Engineer: The target is the bacterial bleomycin resistance protein: MAIIPTVKCSAIARSIAFYTEVLDFEVRREWSDKTDPGFAWLIRAGDVLHLSSHSGDGVFGQAVVVEVTGIDALFETFLSRGLKTPASPDSPVHEGPLDQSWGTREFYVDDPDGNTLRFTQR

The starting antibody Fv, with VH and VL each numbered sequentially, is: VH: EVQLVQSGAEVKKPGASVKVSCKASGYTFTDYAMHWVRQAPGQGLEWIGYIDPKNGITTYRRKFQGRVTMTADTSTSTVYMELSSLRSEDTAVYYCARDDEKTFAFAYWGQGTLVTVSS VL: DVQVTQSPSSLSASVGDRVTITCRSSQSITVVDDMNFLSWYLHKPGKAPQLLIYEASNRASGVPDRFSGSGSGTDFTLTISSLQPEDFATYYCQQRLTKPYTFGQGTKVEIK

Modelled complex:
Amino acid sequence: MAIIPTVKCSAIARSIAFYTEVLDFEVRREWSDKTDPGFAWLIRAGDVLHLSSHSGDGVFGQAVVVEVTGIDALFETFLSRGLKTPASPDSPVHEGPLDQSWGTREFYVDDPDGNTLRFTQR
Amino acid sequence: EVQLVQSGAEVKKPGASVKVSCKASGYTFTDYAMHWVRQAPGQGLEWIGYIDPKNGITTYRRKFQGRVTMTADTSTSTVYMELSSLRSEDTAVYYCARDDEKTFAFAYWGQGTLVTVSS
Amino acid sequence: DVQVTQSPSSLSASVGDRVTITCRSSQSITVVDDMNFLSWYLHKPGKAPQLLIYEASNRASGVPDRFSGSGSGTDFTLTISSLQPEDFATYYCQQRLTKPYTFGQGTKVEIK
Repeated sequence: MAIIPTVKCSAIARSIAFYTEVLDFEVRREWSDKTDPGFAWLIRAGDVLHLSSHSGDGVFGQAVVVEVTGIDALFETFLSRGLKTPASPDSPVHEGPLDQSWGTREFYVDDPDGNTLRFTQR
Repeated sequence: EVQLVQSGAEVKKPGASVKVSCKASGYTFTDYAMHWVRQAPGQGLEWIGYIDPKNGITTYRRKFQGRVTMTADTSTSTVYMELSSLRSEDTAVYYCARDDEKTFAFAYWGQGTLVTVSS
Repeated sequence: DVQVTQSPSSLSASVGDRVTITCRSSQSITVVDDMNFLSWYLHKPGKAPQLLIYEASNRASGVPDRFSGSGSGTDFTLTISSLQPEDFATYYCQQRLTKPYTFGQGTKVEIK
């Protein structure tokens, strides 16, 4: 059994494109909508994430942890695909992988709606 | 009817570059990623990477990173794969293959382009 | 990277024989017990590869009923129930769970 996060989006086609084109997610087209309000199944390395543009399915600004290996190479790959890093002095972890005081190496990615994926290597 | 038609065979010397084309027809070109797969003599199939022609985003297998460049020309519905600093082990048949949203597989392939690298 | 390994590497068979080819992945390529990121291809010299089976068990359009696929997790099987003259070829499995997408080393099916 698994816990599957649902991430709220405002435009499902746009969010599907971002997750699949930049972040290595695949979409299960047969179970996913292309129009709003809609629902989508995303898969990455065997893990499932849902997107929803239905009004009752959560709030924006959610955080989801994505456990990965090879985090430095992964970040460079995302950059080569057009990942934008915000110029924010208050969040250097959005600018690339950093070692955290709690023992992980991480970088953060904000999706088009301001939800944050926390890519984490233990 | 989906068709992928590739450019003709090439003979190259080590250190040169080759640019192989794949012209698509019978579907909306920008709706599907195009992948490249090769087969060296006596070897199996090897995935090289892909390009999304809608936005030019590419992903390359690590061993080809730095030597391969994929581009797309939406006005001619054509993708290109350029491989530089050729070595004899790059001798292979190179295929383009269209990504397929329905199957998570490659249902449509080009006819293949033989690239021979000889010293 | 996820590796897939085929067995056998080659086999000899006669027209009409039942042929079984296996593909084992280095980790599970099944998601939620339902999505199998495994496909099978047929490849003849001088021709493009041909998709036979997708998602482990679904025949691609135009593929004859004698081809079937099964399996989940790490173990997958392609079966040709009654081998025909046009089936002598090399067969490849491919995983598509995660990049790089990897093919098995191939199984050459030869006429006896």

Analyst: Every structure and outcome here is computed, and none comes from a binding measurement.

Engineer: The first variant is VH D52K, in CDR-H2, where the aspartate sits close to the target's E21. What does lysine do?

Analyst: Predicted binding is improved, and this becomes the working design. The lysine hydrogen-bonds to the backbone of target T20. Elsewhere, VL M35 gains contact with target W41, and VL K99 is no longer close to the like charge of target R81. The likely benefit is relief of the repulsion between two neighboring carboxylates.

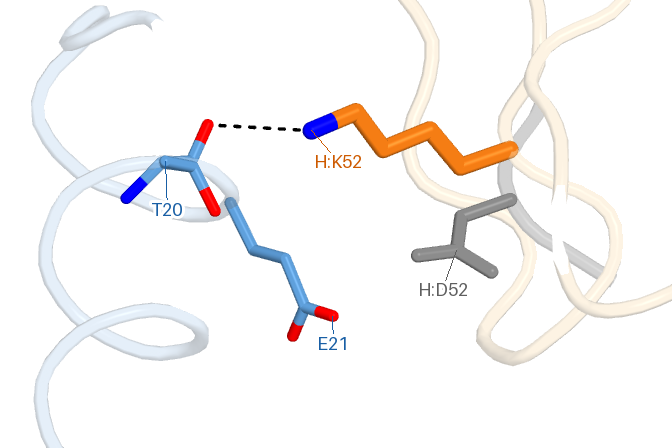
VH D52K beside target T20 and E21, with the old side chain gray, the new one orange and target residues blue. Here and below, any dashes link polar atoms that lie close in one sampled model; some don't hold up in repeat predictions, and the text doesn't count them.

Engineer: In CDR-L3, VL L97 rests against target A45 and G46. How does L97Q fare?

Analyst: It is predicted to be strongly deleterious, so leucine stays. The variant has no reliable bound arrangement from which to read contacts. Alanine and glycine offer no polar side chains, so glutamine probably gives up water without finding a good partner.

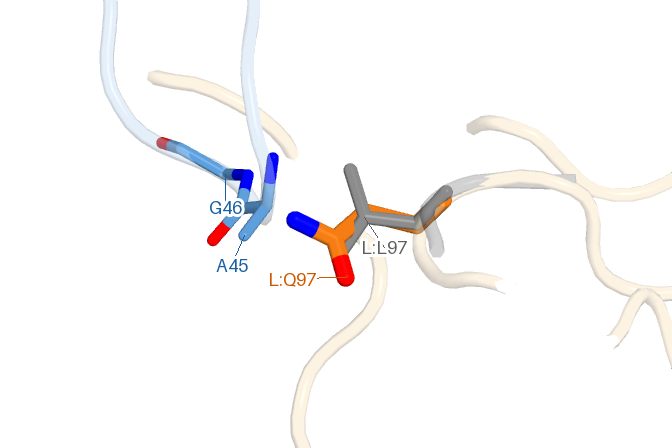
VL L97Q laid onto the working design's pose, with target A45 and G46.

Engineer: VH I57, in CDR-H2, lies against target E21 and R81. What about I57V?

Analyst: Predicted affinity decreases sharply, and the antibody's placement becomes uncertain. Valine keeps the branching of isoleucine but is one carbon shorter. That carbon may be needed to reach the nonpolar stems of the two charged target side chains.

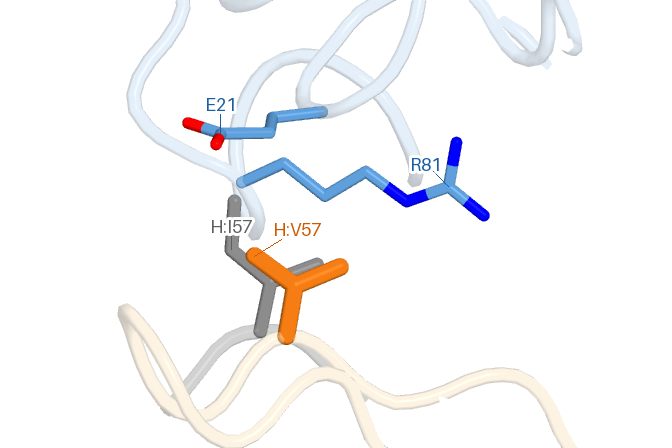
VH I57V with target E21 and R81.

Engineer: VH F104, in CDR-H3, leans on target R28. What happens with F104D?

Analyst: The replacement is predicted to be harmful, and phenylalanine is kept. Aspartate forms a salt bridge with R28, but the pose shifts. VH Y32 now meets target R29, and VH Y50 hydrogen-bonds to target E26. However, VH T59 loses its hydrogen bond to target R81, VH E101 its salt bridge with target R29, and VL V31 its contact with target G46. The gains apparently cannot repay these losses and that of the aromatic face against the arginine.

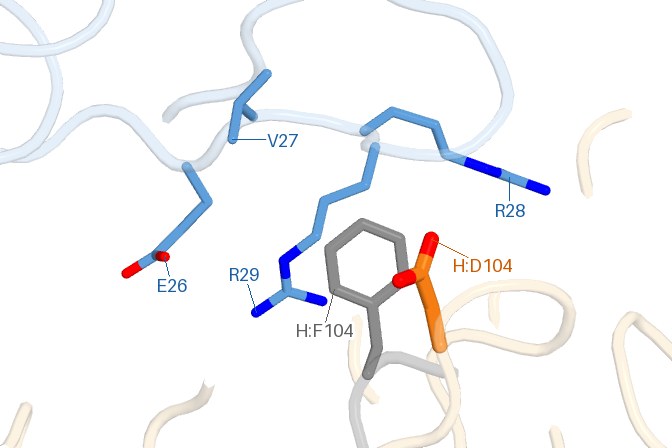
VH F104D with target E26, V27, R28 and R29.

Engineer: Back at VH I57, next to target E21 and R81, what does I57F do?

Analyst: Predicted binding is greatly reduced. No trustworthy complex emerges, so the cause is an inference: a broad, rigid ring may not fit the space that isoleucine occupies.

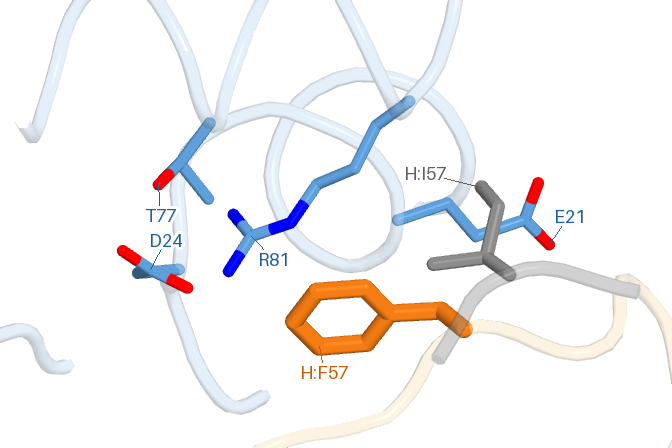
VH I57F with target E21, D24, T77 and R81.

Engineer: And VH I57L, at that same contact with target E21 and R81?

Analyst: It is predicted to be very harmful, again without a dependable pose. Leucine matches isoleucine in size and is similarly hydrophobic, but branches one carbon farther from the backbone. Together with valine and phenylalanine, it suggests that this site depends on exact shape. The working design keeps I57.

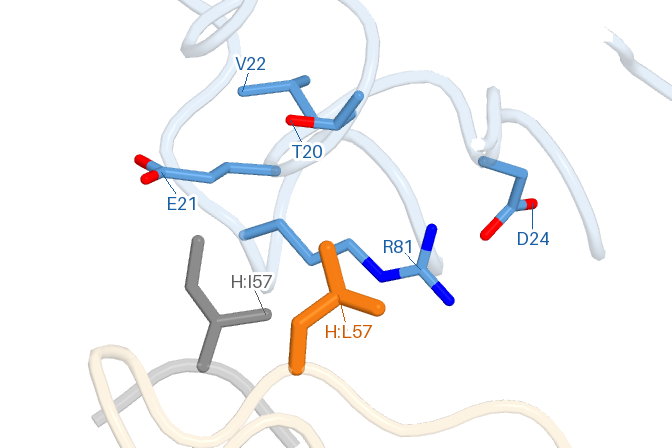
VH I57L with target T20, E21, V22, D24 and R81.

Engineer: VL D34, in CDR-L1, touches target W31. What is the effect of D34K?

Analyst: Predicted binding is essentially unchanged, and the working design retains aspartate. Lysine also lies against W31, while VL M35 loses target W41 and VL K99 comes near target R81 again. Since opposite charges serve about equally, this contact probably owes little to charge.

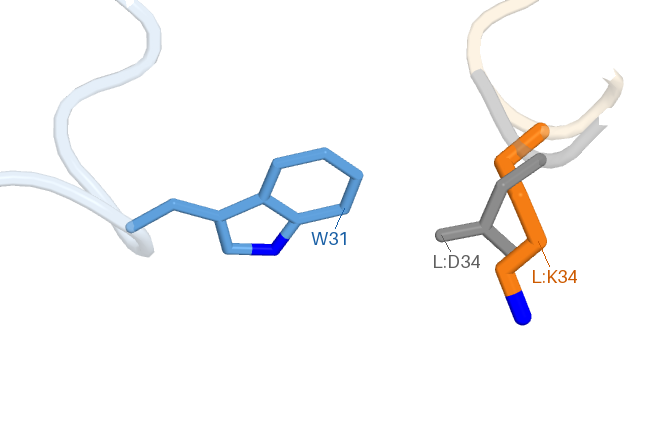
VL D34K with target W31.

Engineer: VL K99, in CDR-L3, forms salt bridges with target D24 and E26. How does K99N compare?

Analyst: There is a large decrease in predicted affinity, so lysine remains. The new contacts cannot be assigned with confidence. Asparagine is shorter and uncharged, and presumably leaves this acidic stretch of target loop short of a positive partner.

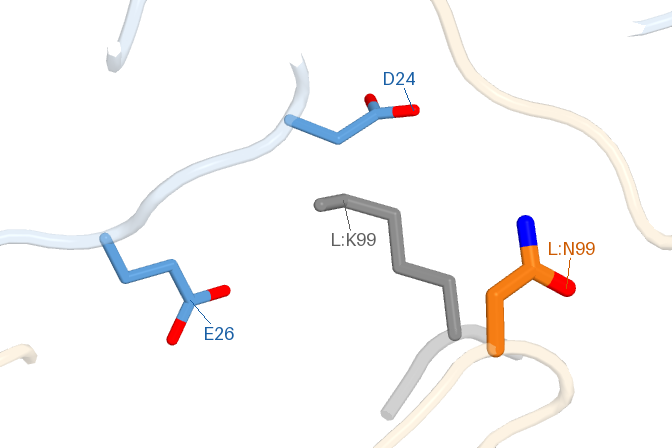
VL K99N with target D24 and E26.

Engineer: In CDR-H3, VH K102 lies against target E30. What comes of K102D?

Analyst: It is predicted to be beneficial and joins VH D52K in the working design. The aspartate only grazes target R28 and R29. VL M35 loses target W41 and VL K99 approaches target R81, but both changes also accompany the neutral VL D34K. The contacts therefore do not explain the gain well. A negative charge may simply suit the neighborhood of the arginines better than a positive one.

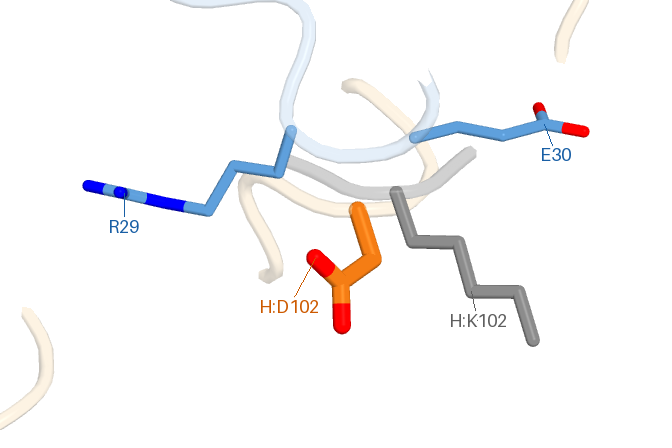
VH K102D with target R29 and E30.

Engineer: In this working design, VL L97 covers target A45 and G46. What about L97F?

Analyst: Predicted binding is much reduced, with no well-defined docking, and leucine is retained. Phenylalanine is nonpolar, yet like glutamine it fares badly. The position seems to need leucine's size and shape as well as its hydrophobicity, perhaps because it sits so close to the target backbone.

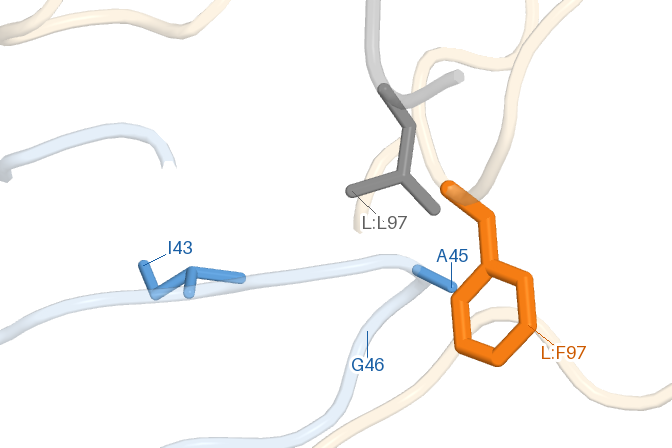
VL L97F with target I43, A45 and G46.

Engineer: VL V31, in CDR-L1, nestles against target I43 and G46. What does V31Q do?

Analyst: This replacement is predicted to be highly deleterious, and it leaves the binding mode unresolved. Glutamine is longer and polar, probably a poor match for a spot where a compact hydrocarbon meets an isoleucine and a glycine.

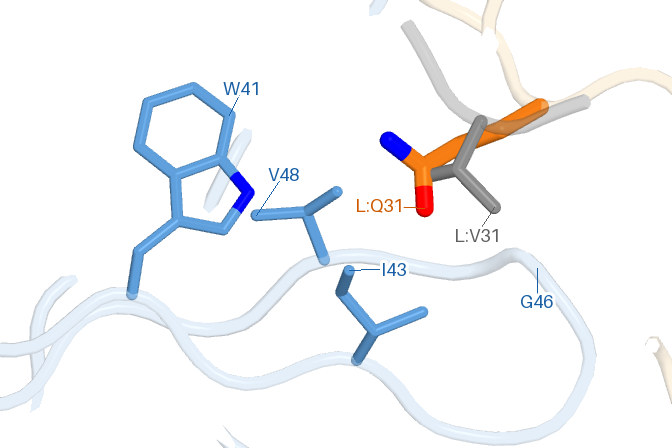
VL V31Q with target W41, I43, G46 and V48.

Engineer: VL R96, in CDR-L3, makes a salt bridge with target E26. How does R96N turn out?

Analyst: Predicted affinity decreases steeply, so arginine stays. The modelled complex is too uncertain to interpret in detail. Asparagine has neither the charge nor the reach of arginine, which makes loss of the pairing with E26 the likely cause.

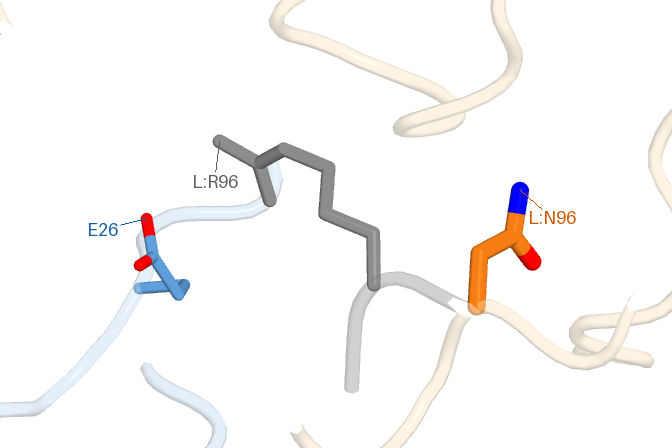
VL R96N with target E26.

Engineer: Returning to VL V31 and its contact with target I43 and G46, what happens with V31H?

Analyst: Histidine is predicted to be very harmful, and the antibody finds no convincing position. Like glutamine, it is both larger and more polar than valine, so these variants cannot separate crowding from polarity. Valine is kept.

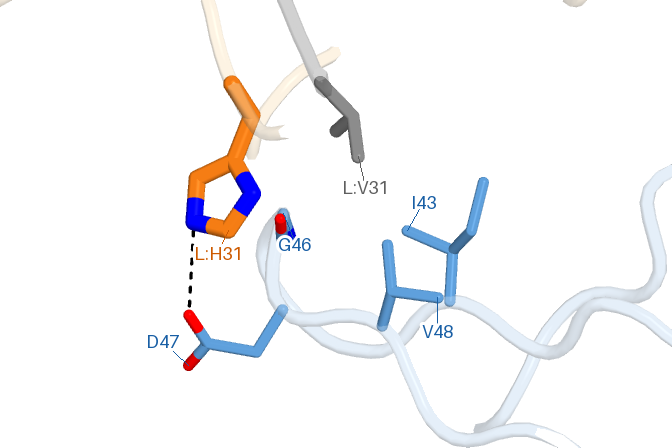
VL V31H with target I43, G46, D47 and V48.

Engineer: VH K52 now only brushes target T20 and E21. What is the result of K52L?

Analyst: Predicted affinity increases, and leucine replaces lysine in the working design, alongside VH K102D. It settles against target E21, probably offering a better-fitting surface than the flexible lysine does. This suggests that the earlier gain here owes more to removing a negative charge than to adding a positive one.

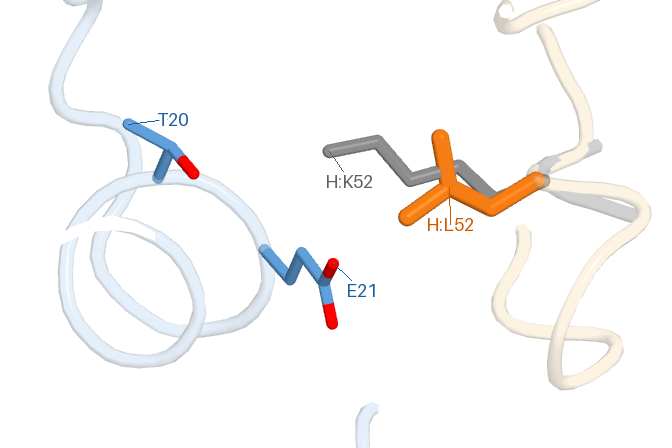
VH K52L with target T20 and E21.

Engineer: VH Y50, in CDR-H2, makes glancing contact with target R81. What about Y50F?

Analyst: Predicted binding is reduced, so tyrosine stays. Phenylalanine makes no persistent contact with the target. The only chemical difference is the hydroxyl, which may support nearby polar interactions, though so light a contact does not fully explain the loss.

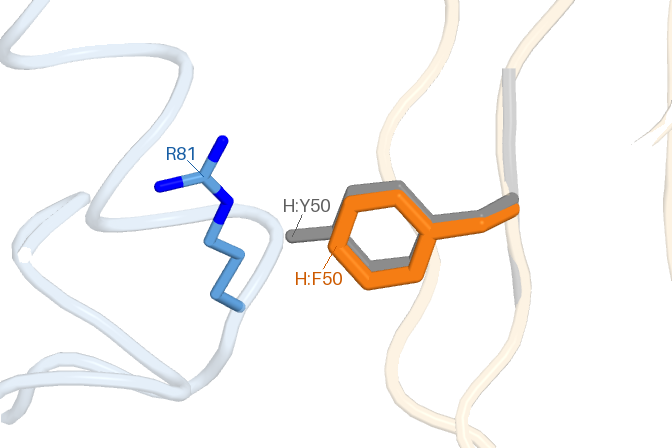
VH Y50F with target R81.

Engineer: VL R96 still forms its salt bridge with target E26. How does R96K fare?

Analyst: It is predicted to be deleterious and is not carried forward. Lysine holds no lasting target contact, although VL V32 gains one with target W31. The penalty is milder than with asparagine, so positive charge may count for something, but the bridge seems to require arginine's longer reach and broad guanidinium group.

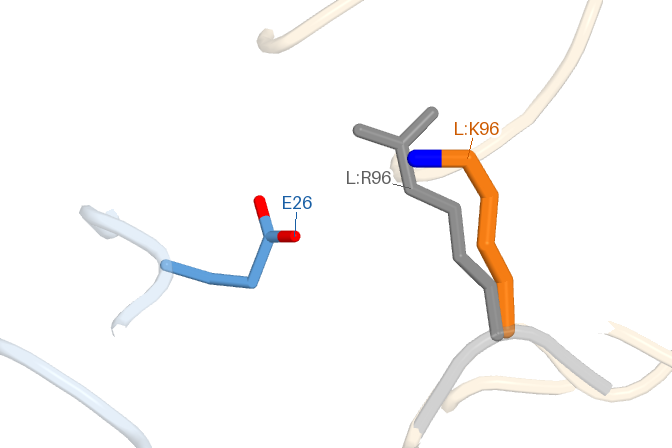
VL R96K with target E26.

Engineer: Which design is best overall?

Analyst: The one carrying VH D52L and VH K102D relative to the start. Its predicted binding is greatly improved, and its interface is modelled with confidence. Its sequence is: VH: EVQLVQSGAEVKKPGASVKVSCKASGYTFTDYAMHWVRQAPGQGLEWIGYILPKNGITTYRRKFQGRVTMTADTSTSTVYMELSSLRSEDTAVYYCARDDEDTFAFAYWGQGTLVTVSS VL: DVQVTQSPSSLSASVGDRVTITCRSSQSITVVDDMNFLSWYLHKPGKAPQLLIYEASNRASGVPDRFSGSGSGTDFTLTISSLQPEDFATYYCQQRLTKPYTFGQGTKVEIK

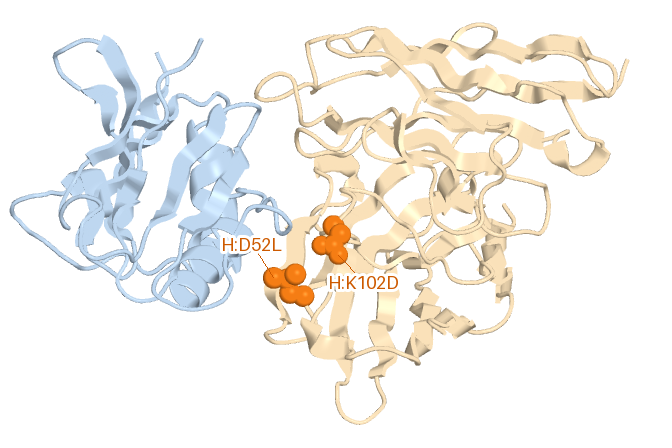
The whole final complex, with the target pale blue, the binder pale orange and the changed side chains, VH L52 and D102, as orange spheres.

Engineer: What does this target want from a binder?

Analyst: The predictions favor long, positive side chains at the target's acidic loop: VL R96 pairs with target E26, and VL K99 with target D24, while VL Y101 adds a hydrogen bond to E26. At the adjacent arginines they favor acidic partners, with VL E55 at target R28, VH E101 at target R29 and VH D102 nearby. VH 104, however, does better as phenylalanine against R28 than as another acid.

They also favor closely fitted aliphatic side chains: VL V31 at target I43 and G46, VL L97 at target A45 and G46, VH I57 at target R81, and VH L52 at target E21. VL M35 and F37 help cover target I43. Polar groups surround the VH contacts, with VH K54 and N55 engaging target E21, VH T59 hydrogen-bonding to target R81, and tyrosine preferred to phenylalanine at VH 50. VL 34 accepts either charge.

The predictions argue against aspartate facing target E21, larger polar residues at VL 31, and short neutral ones at VL 96 or 99. They also disfavor reshaping VH 57 or VL 97, even when the replacement is just as hydrophobic.